Designing a nanobody against a ribonuclease H1 N-terminal domain-containing protein

The surface covered by the binder consists of a helix, neighbouring strands and their flanking loops. It offers a tryptophan and a tyrosine among glutamines, lysines and other mostly polar residues. It belongs to a ribonuclease H1 N-terminal domain-containing protein from Eubacteriales, and the binder is a nanobody.

Target sequence: MAKKKNWYAIWGSNGLGIYSTWKKAQESQRYLEMSNAKGFKVFSEAKCKALKEYNECSGDDFQGPVPINFTIRREHIDAIKKSGLSADAKIKVVFKDKEPNFEEVCV

Starting nanobody: QVQLQESGGGLVQAGGSLRLSCAASGTIDSIESTGWYRQAPGKERELVAGIFSDGSTIYADSVKSRFTISRDNAKNTVYLQMNSLKPEDTAVYYCAAFLDDEDSRQYWGQGTQVTVSS

Every structure and reported effect rests on a computer prediction of the interface, not on measurement. Residues are numbered sequentially along each chain, not by an antibody scheme. Each round makes one mutation in the running best, the best binder so far, which is initially the starting nanobody.

1. The Q106I variant's predicted affinity for the target is far lower than that of the running best. In the binder's CDR3 loop, Q106 rests against target W22 and hydrogen-bonds to target Q29, both in the helix. Isoleucine cannot make that bond and branches close to the backbone. Either could matter, but the variant has no reliable modelled pose to examine.

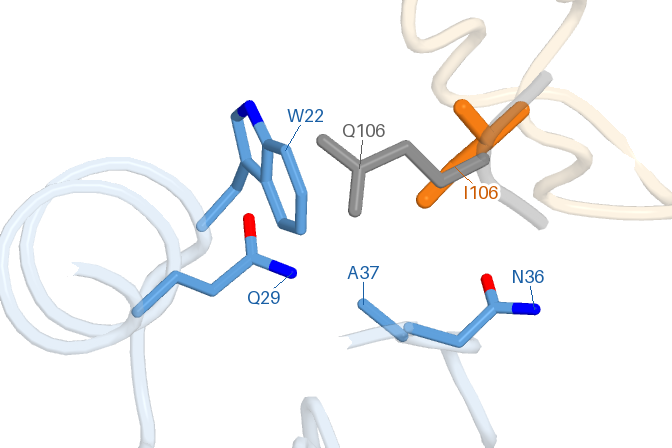
Q106I, with the old side chain in gray, the new one in orange, and target W22, Q29, N36 and A37 in blue. Throughout, dashed lines are the polar contacts of just the one model drawn; some don't hold up in repeat predictions, and the text doesn't count them.

2. Relative to the running best, S33Q is predicted to make a much poorer binder. Binder S33, in CDR1, hydrogen-bonds to target W22 and Q26. Glutamine is also polar, yet leaves the docking uncertain, perhaps because it is too long to bond at the same distance.

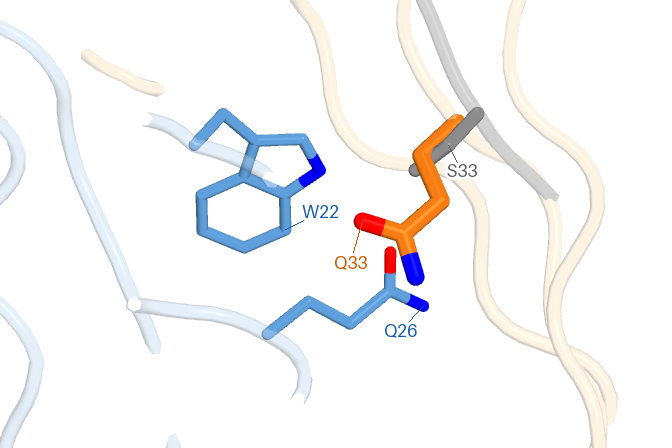
S33Q laid onto the earlier design's pose, beside target W22 and Q26.

3. With F98I, computed affinity decreases. Binder F98, in CDR3, lies against two aromatic residues, target Y8 and W22. Isoleucine keeps only the W22 contact, and binder R45 also loses its hydrogen bond to the backbone of target S35. The broad phenyl ring probably spans a distance that isoleucine cannot.

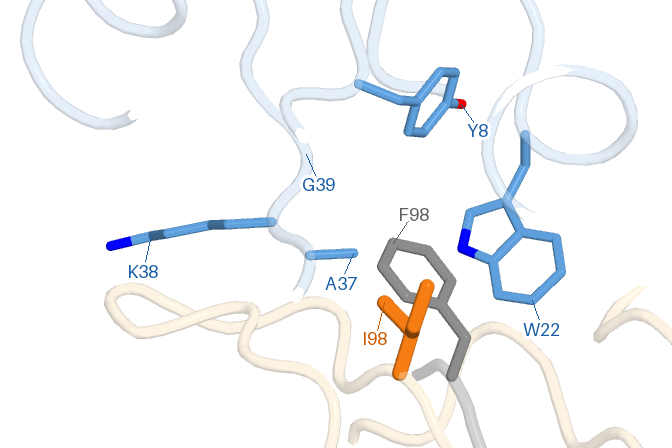
F98I among target Y8, W22, A37, K38 and G39.

4. Expected affinity for Q106P is far below that of the running best, and the binder can no longer be placed with confidence. Proline lacks the amide that binder Q106 offers to target Q29, and its ring may force an unsuitable bend in CDR3.

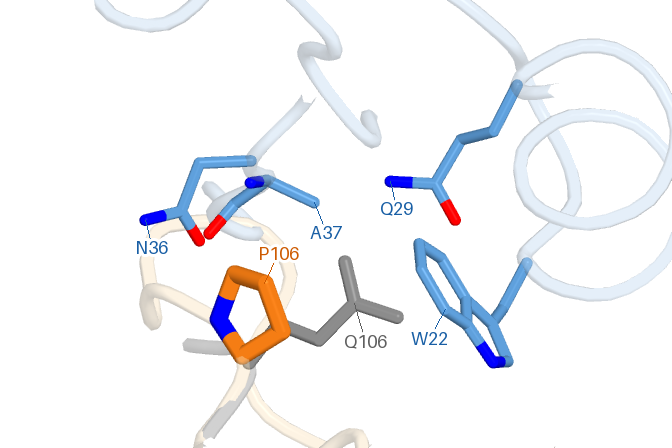
Q106P laid onto the earlier design's pose, near target W22, Q29, N36 and A37.

5. S104E makes the nanobody a much poorer binder in the prediction. Binder S104, in CDR3, nestles against target K5 and G39 and hydrogen-bonds to the G39 backbone through both its own backbone and its hydroxyl. Glutamate gives no dependable arrangement despite the nearby lysine, which suggests that size matters more here than charge pairing.

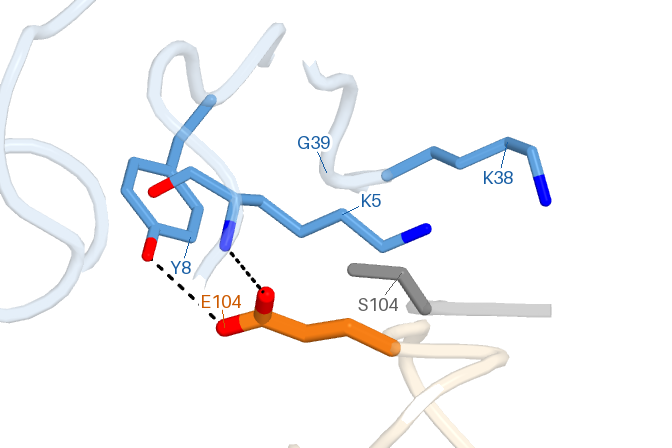
S104E beside target K5, Y8, K38 and G39.

6. Modelled affinity increases with Q106L, and this variant becomes the running best. Leucine gives up the hydrogen bond to target Q29, keeps the contact with target W22, and adds packing against target N36 and A37 in the strand. The bond is therefore dispensable. Since isoleucine fares badly, the gain probably depends on leucine's shape, with its branch farther from the backbone, as well as its hydrophobicity.

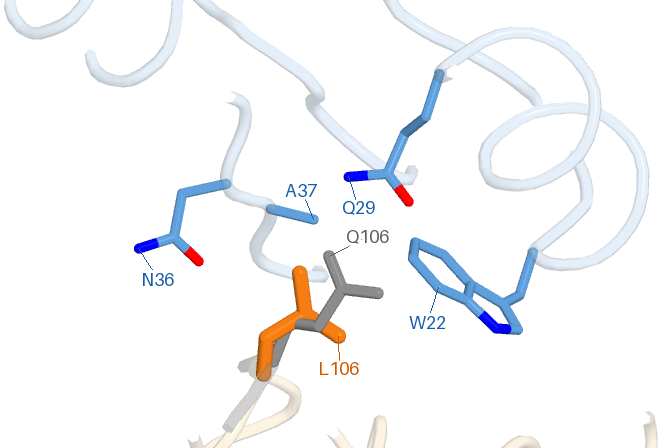
Q106L with target W22, Q29, N36 and A37.

7. Compared with the running best, now carrying L106, the S33I variant has far lower predicted affinity. Isoleucine removes the hydroxyl available to target W22 and Q26, and no trustworthy complex emerges. Together with S33Q, this suggests that the position needs a side chain that is both small and polar.

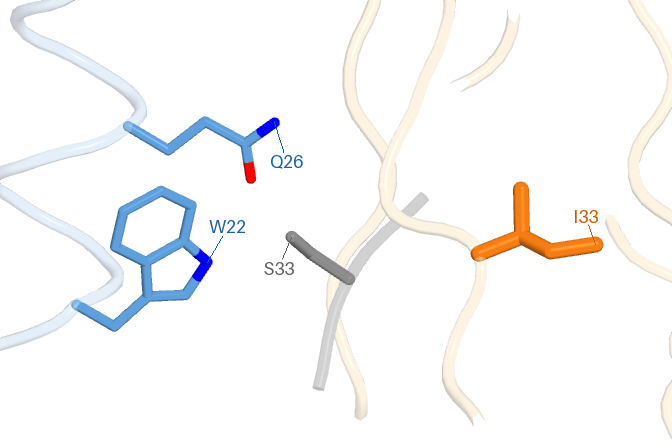
S33I laid onto the earlier design's pose, beside target W22 and Q26.

8. F98V is expected to make a much weaker binder. The aromatic packing against target Y8 and W22 gives way to an unsettled binding mode. Valine is even smaller than isoleucine and presumably cannot reach both rings.

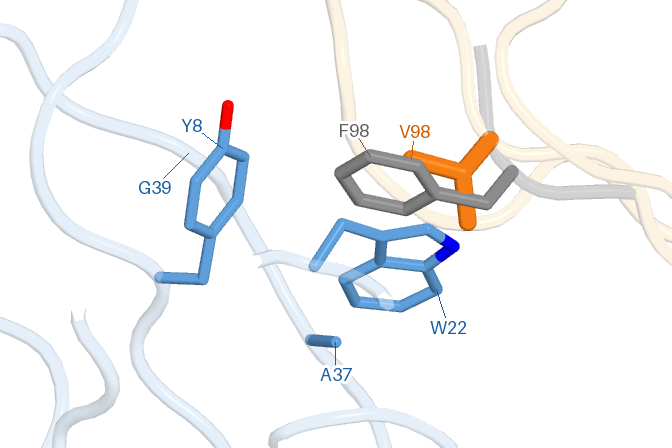
F98V among target Y8, W22, A37 and G39.

9. Computed affinity falls sharply with G35I. Binder G35, in CDR1, only grazes target Q26, and the isoleucine variant has no well-defined placement. A light contact need not mean spare room: glycine's lack of a side chain may be what lets the target helix approach.

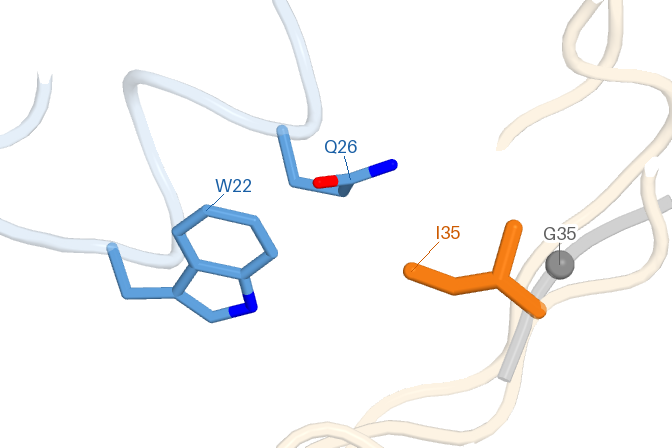
G35I next to target W22 and Q26.

10. The D100S variant's predicted affinity is about the same as that of the running best, so the mutation is not kept. Binder D100, in CDR3, touches and hydrogen-bonds to target K4 and Y8, whereas serine makes no lasting contact. Binder D103 trades its backbone hydrogen bond to target K38 for a salt bridge, binder F98 gains contact with target A37, and binder S104 loses one bond to target G39. These gains and losses may roughly cancel.

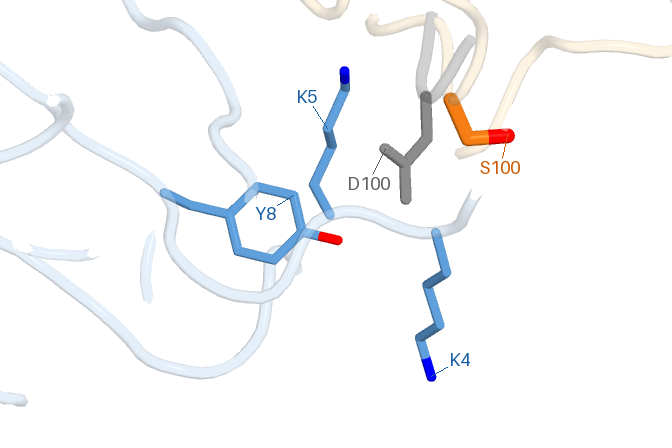
D100S near target K4, K5 and Y8.

11. Relative to the running best, F98E gives a far poorer binder in the prediction, with no convincing docked structure. Glutamate puts a charge where the phenyl ring meets target Y8 and W22, probably sacrificing packing while adding the cost of stripping water from a carboxylate.

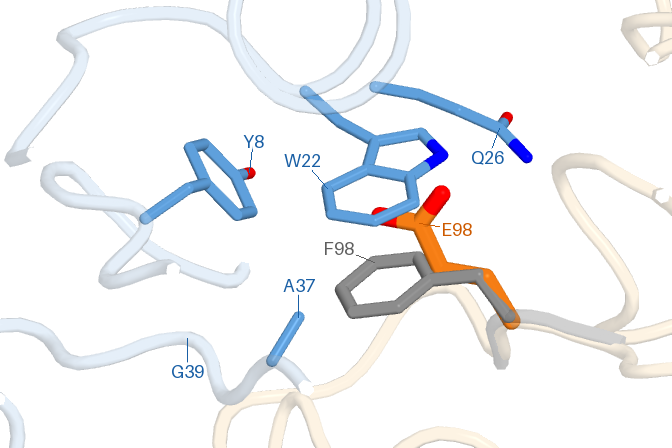
F98E laid onto the earlier design's pose, among target Y8, W22, Q26, A37 and G39.

12. With F98L, modelled affinity drops steeply. Leucine preserves hydrophobicity at the contact with target Y8 and W22, yet the binder's position becomes uncertain. The flat aromatic shape of phenylalanine appears to matter too.

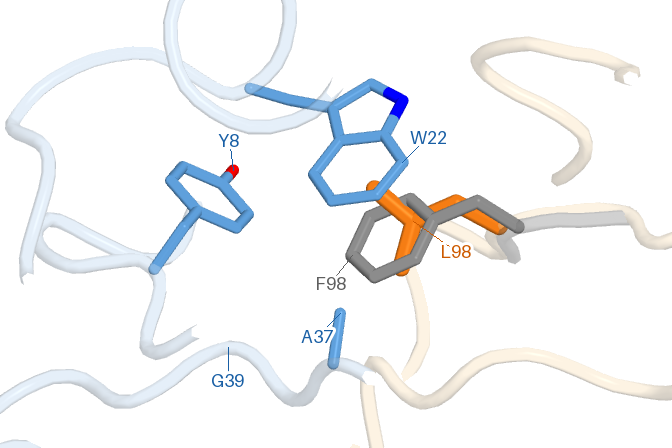
F98L with target Y8, W22, A37 and G39.

13. Expected affinity for S104N is lower than that of the running best. Asparagine retains the packing against target K5 and G39 and the backbone pairing with G39, but loses serine's additional hydrogen bond. That loss need not be the cause, since asparagine, like glutamate, also brings extra bulk to a close contact.

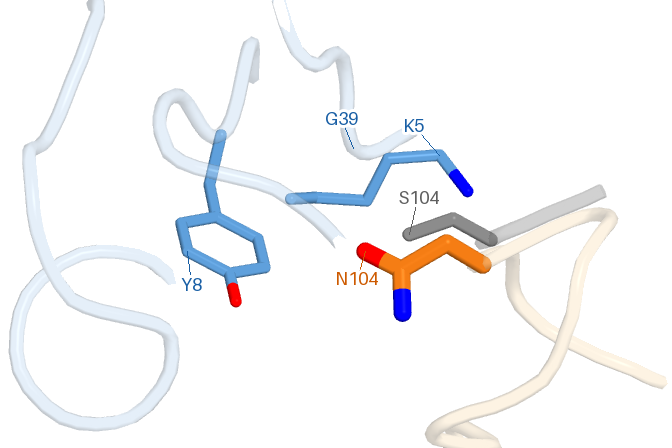
S104N beside target K5, Y8 and G39.

14. R105P is predicted to make a much poorer binder. Binder R105, in CDR3, only brushes target A37 and K38, so its contacts do not explain why the variant lacks a reliable pose. Proline may distort the backbone between binder S104 and L106, both of which engage the target strand.

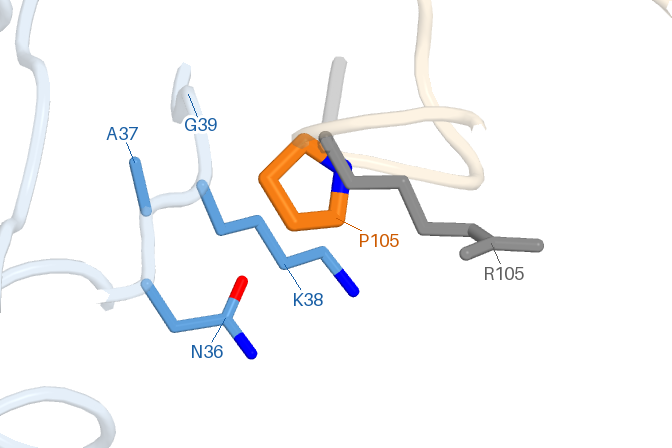
R105P along target N36, A37, K38 and G39.

15. Computed affinity decreases greatly with L106N. Binder L106 sits against target W22, N36 and A37, while asparagine leaves the interface unresolved. The two branch at the same carbon, but asparagine probably supplies neither leucine's nonpolar surface nor glutamine's reach to target Q29.

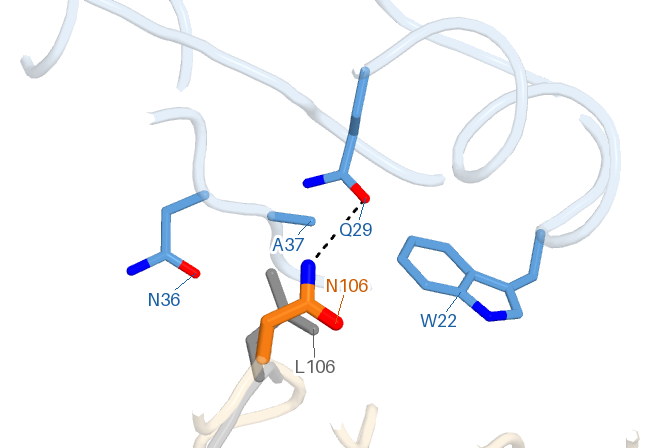
L106N near target W22, Q29, N36 and A37.

16. The S104A variant has higher predicted affinity than the running best and takes its place. Alanine keeps the packing against target K5 and G39 and the backbone pairing with G39. It loses the same hydrogen bond as asparagine, so size better accounts for this series: a small side chain seems to let the two backbones meet comfortably.

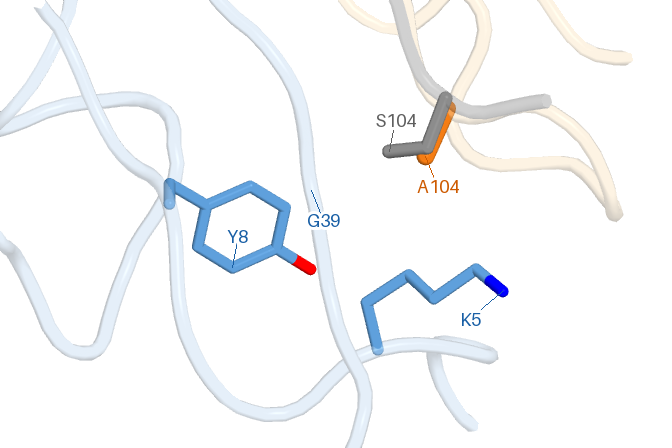
S104A beside target K5, Y8 and G39.

17. Relative to the running best, now carrying A104 and L106, F98I is expected to make a far weaker binder. The ring that touches target Y8 and W22 is removed again, and this time no credible pose remains. The contacts do not explain why the penalty is larger than in round 3.

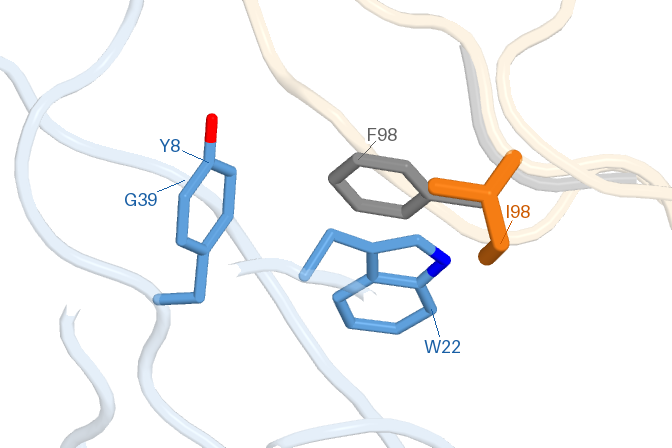
F98I with target Y8, W22 and G39.

The best design overall is Q106L/S104A. It is predicted to bind far better than the starting nanobody, although confidence in its modelled interface is only moderate.

Final nanobody: QVQLQESGGGLVQAGGSLRLSCAASGTIDSIESTGWYRQAPGKERELVAGIFSDGSTIYADSVKSRFTISRDNAKNTVYLQMNSLKPEDTAVYYCAAFLDDEDARLYWGQGTQVTVSS

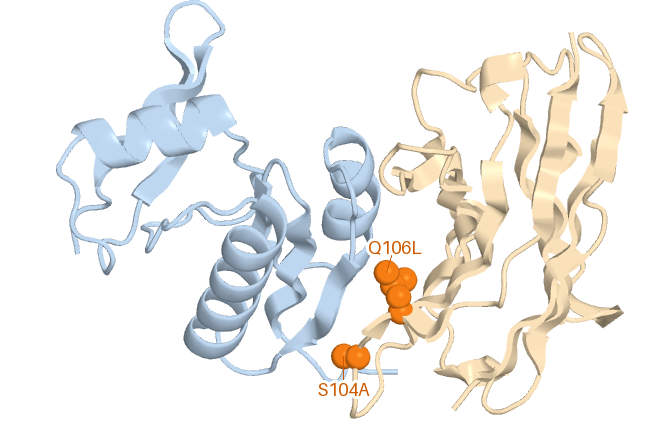
The whole final complex, with the target in pale blue, the binder in pale orange and the Q106L/S104A side chains as orange spheres.

Against this target, the predictions favor a binder that surrounds target W22 while lying close to the strand from target N36 to G39. On the binder, that means phenylalanine at 98 to bridge target Y8 and W22, and a small hydrogen-bonding serine at 33 for target W22 and Q26. Leucine at binder position 106 links the target's helix and strand, while alanine at 104 suits the backbone pairing with target G39.

Other contacts support the final model but are untested by mutation. Binder Y37 hydrogen-bonds to target Q26 and Q29, binder L47, F52 and I58 cover the helix, and binder D54 and S56 engage target K23. Binder D100 touches target Y8 but seems less critical, since it tolerates serine.

The predictions argue against added bulk at binder positions 33, 35 and 104, aliphatic or acidic replacements at 98, proline at 105 or 106, and isoleucine or asparagine at 106. Both retained mutations give up a hydrogen bond, so at those two positions the predictions appear to favor a well-fitting nonpolar side chain over an extra polar contact.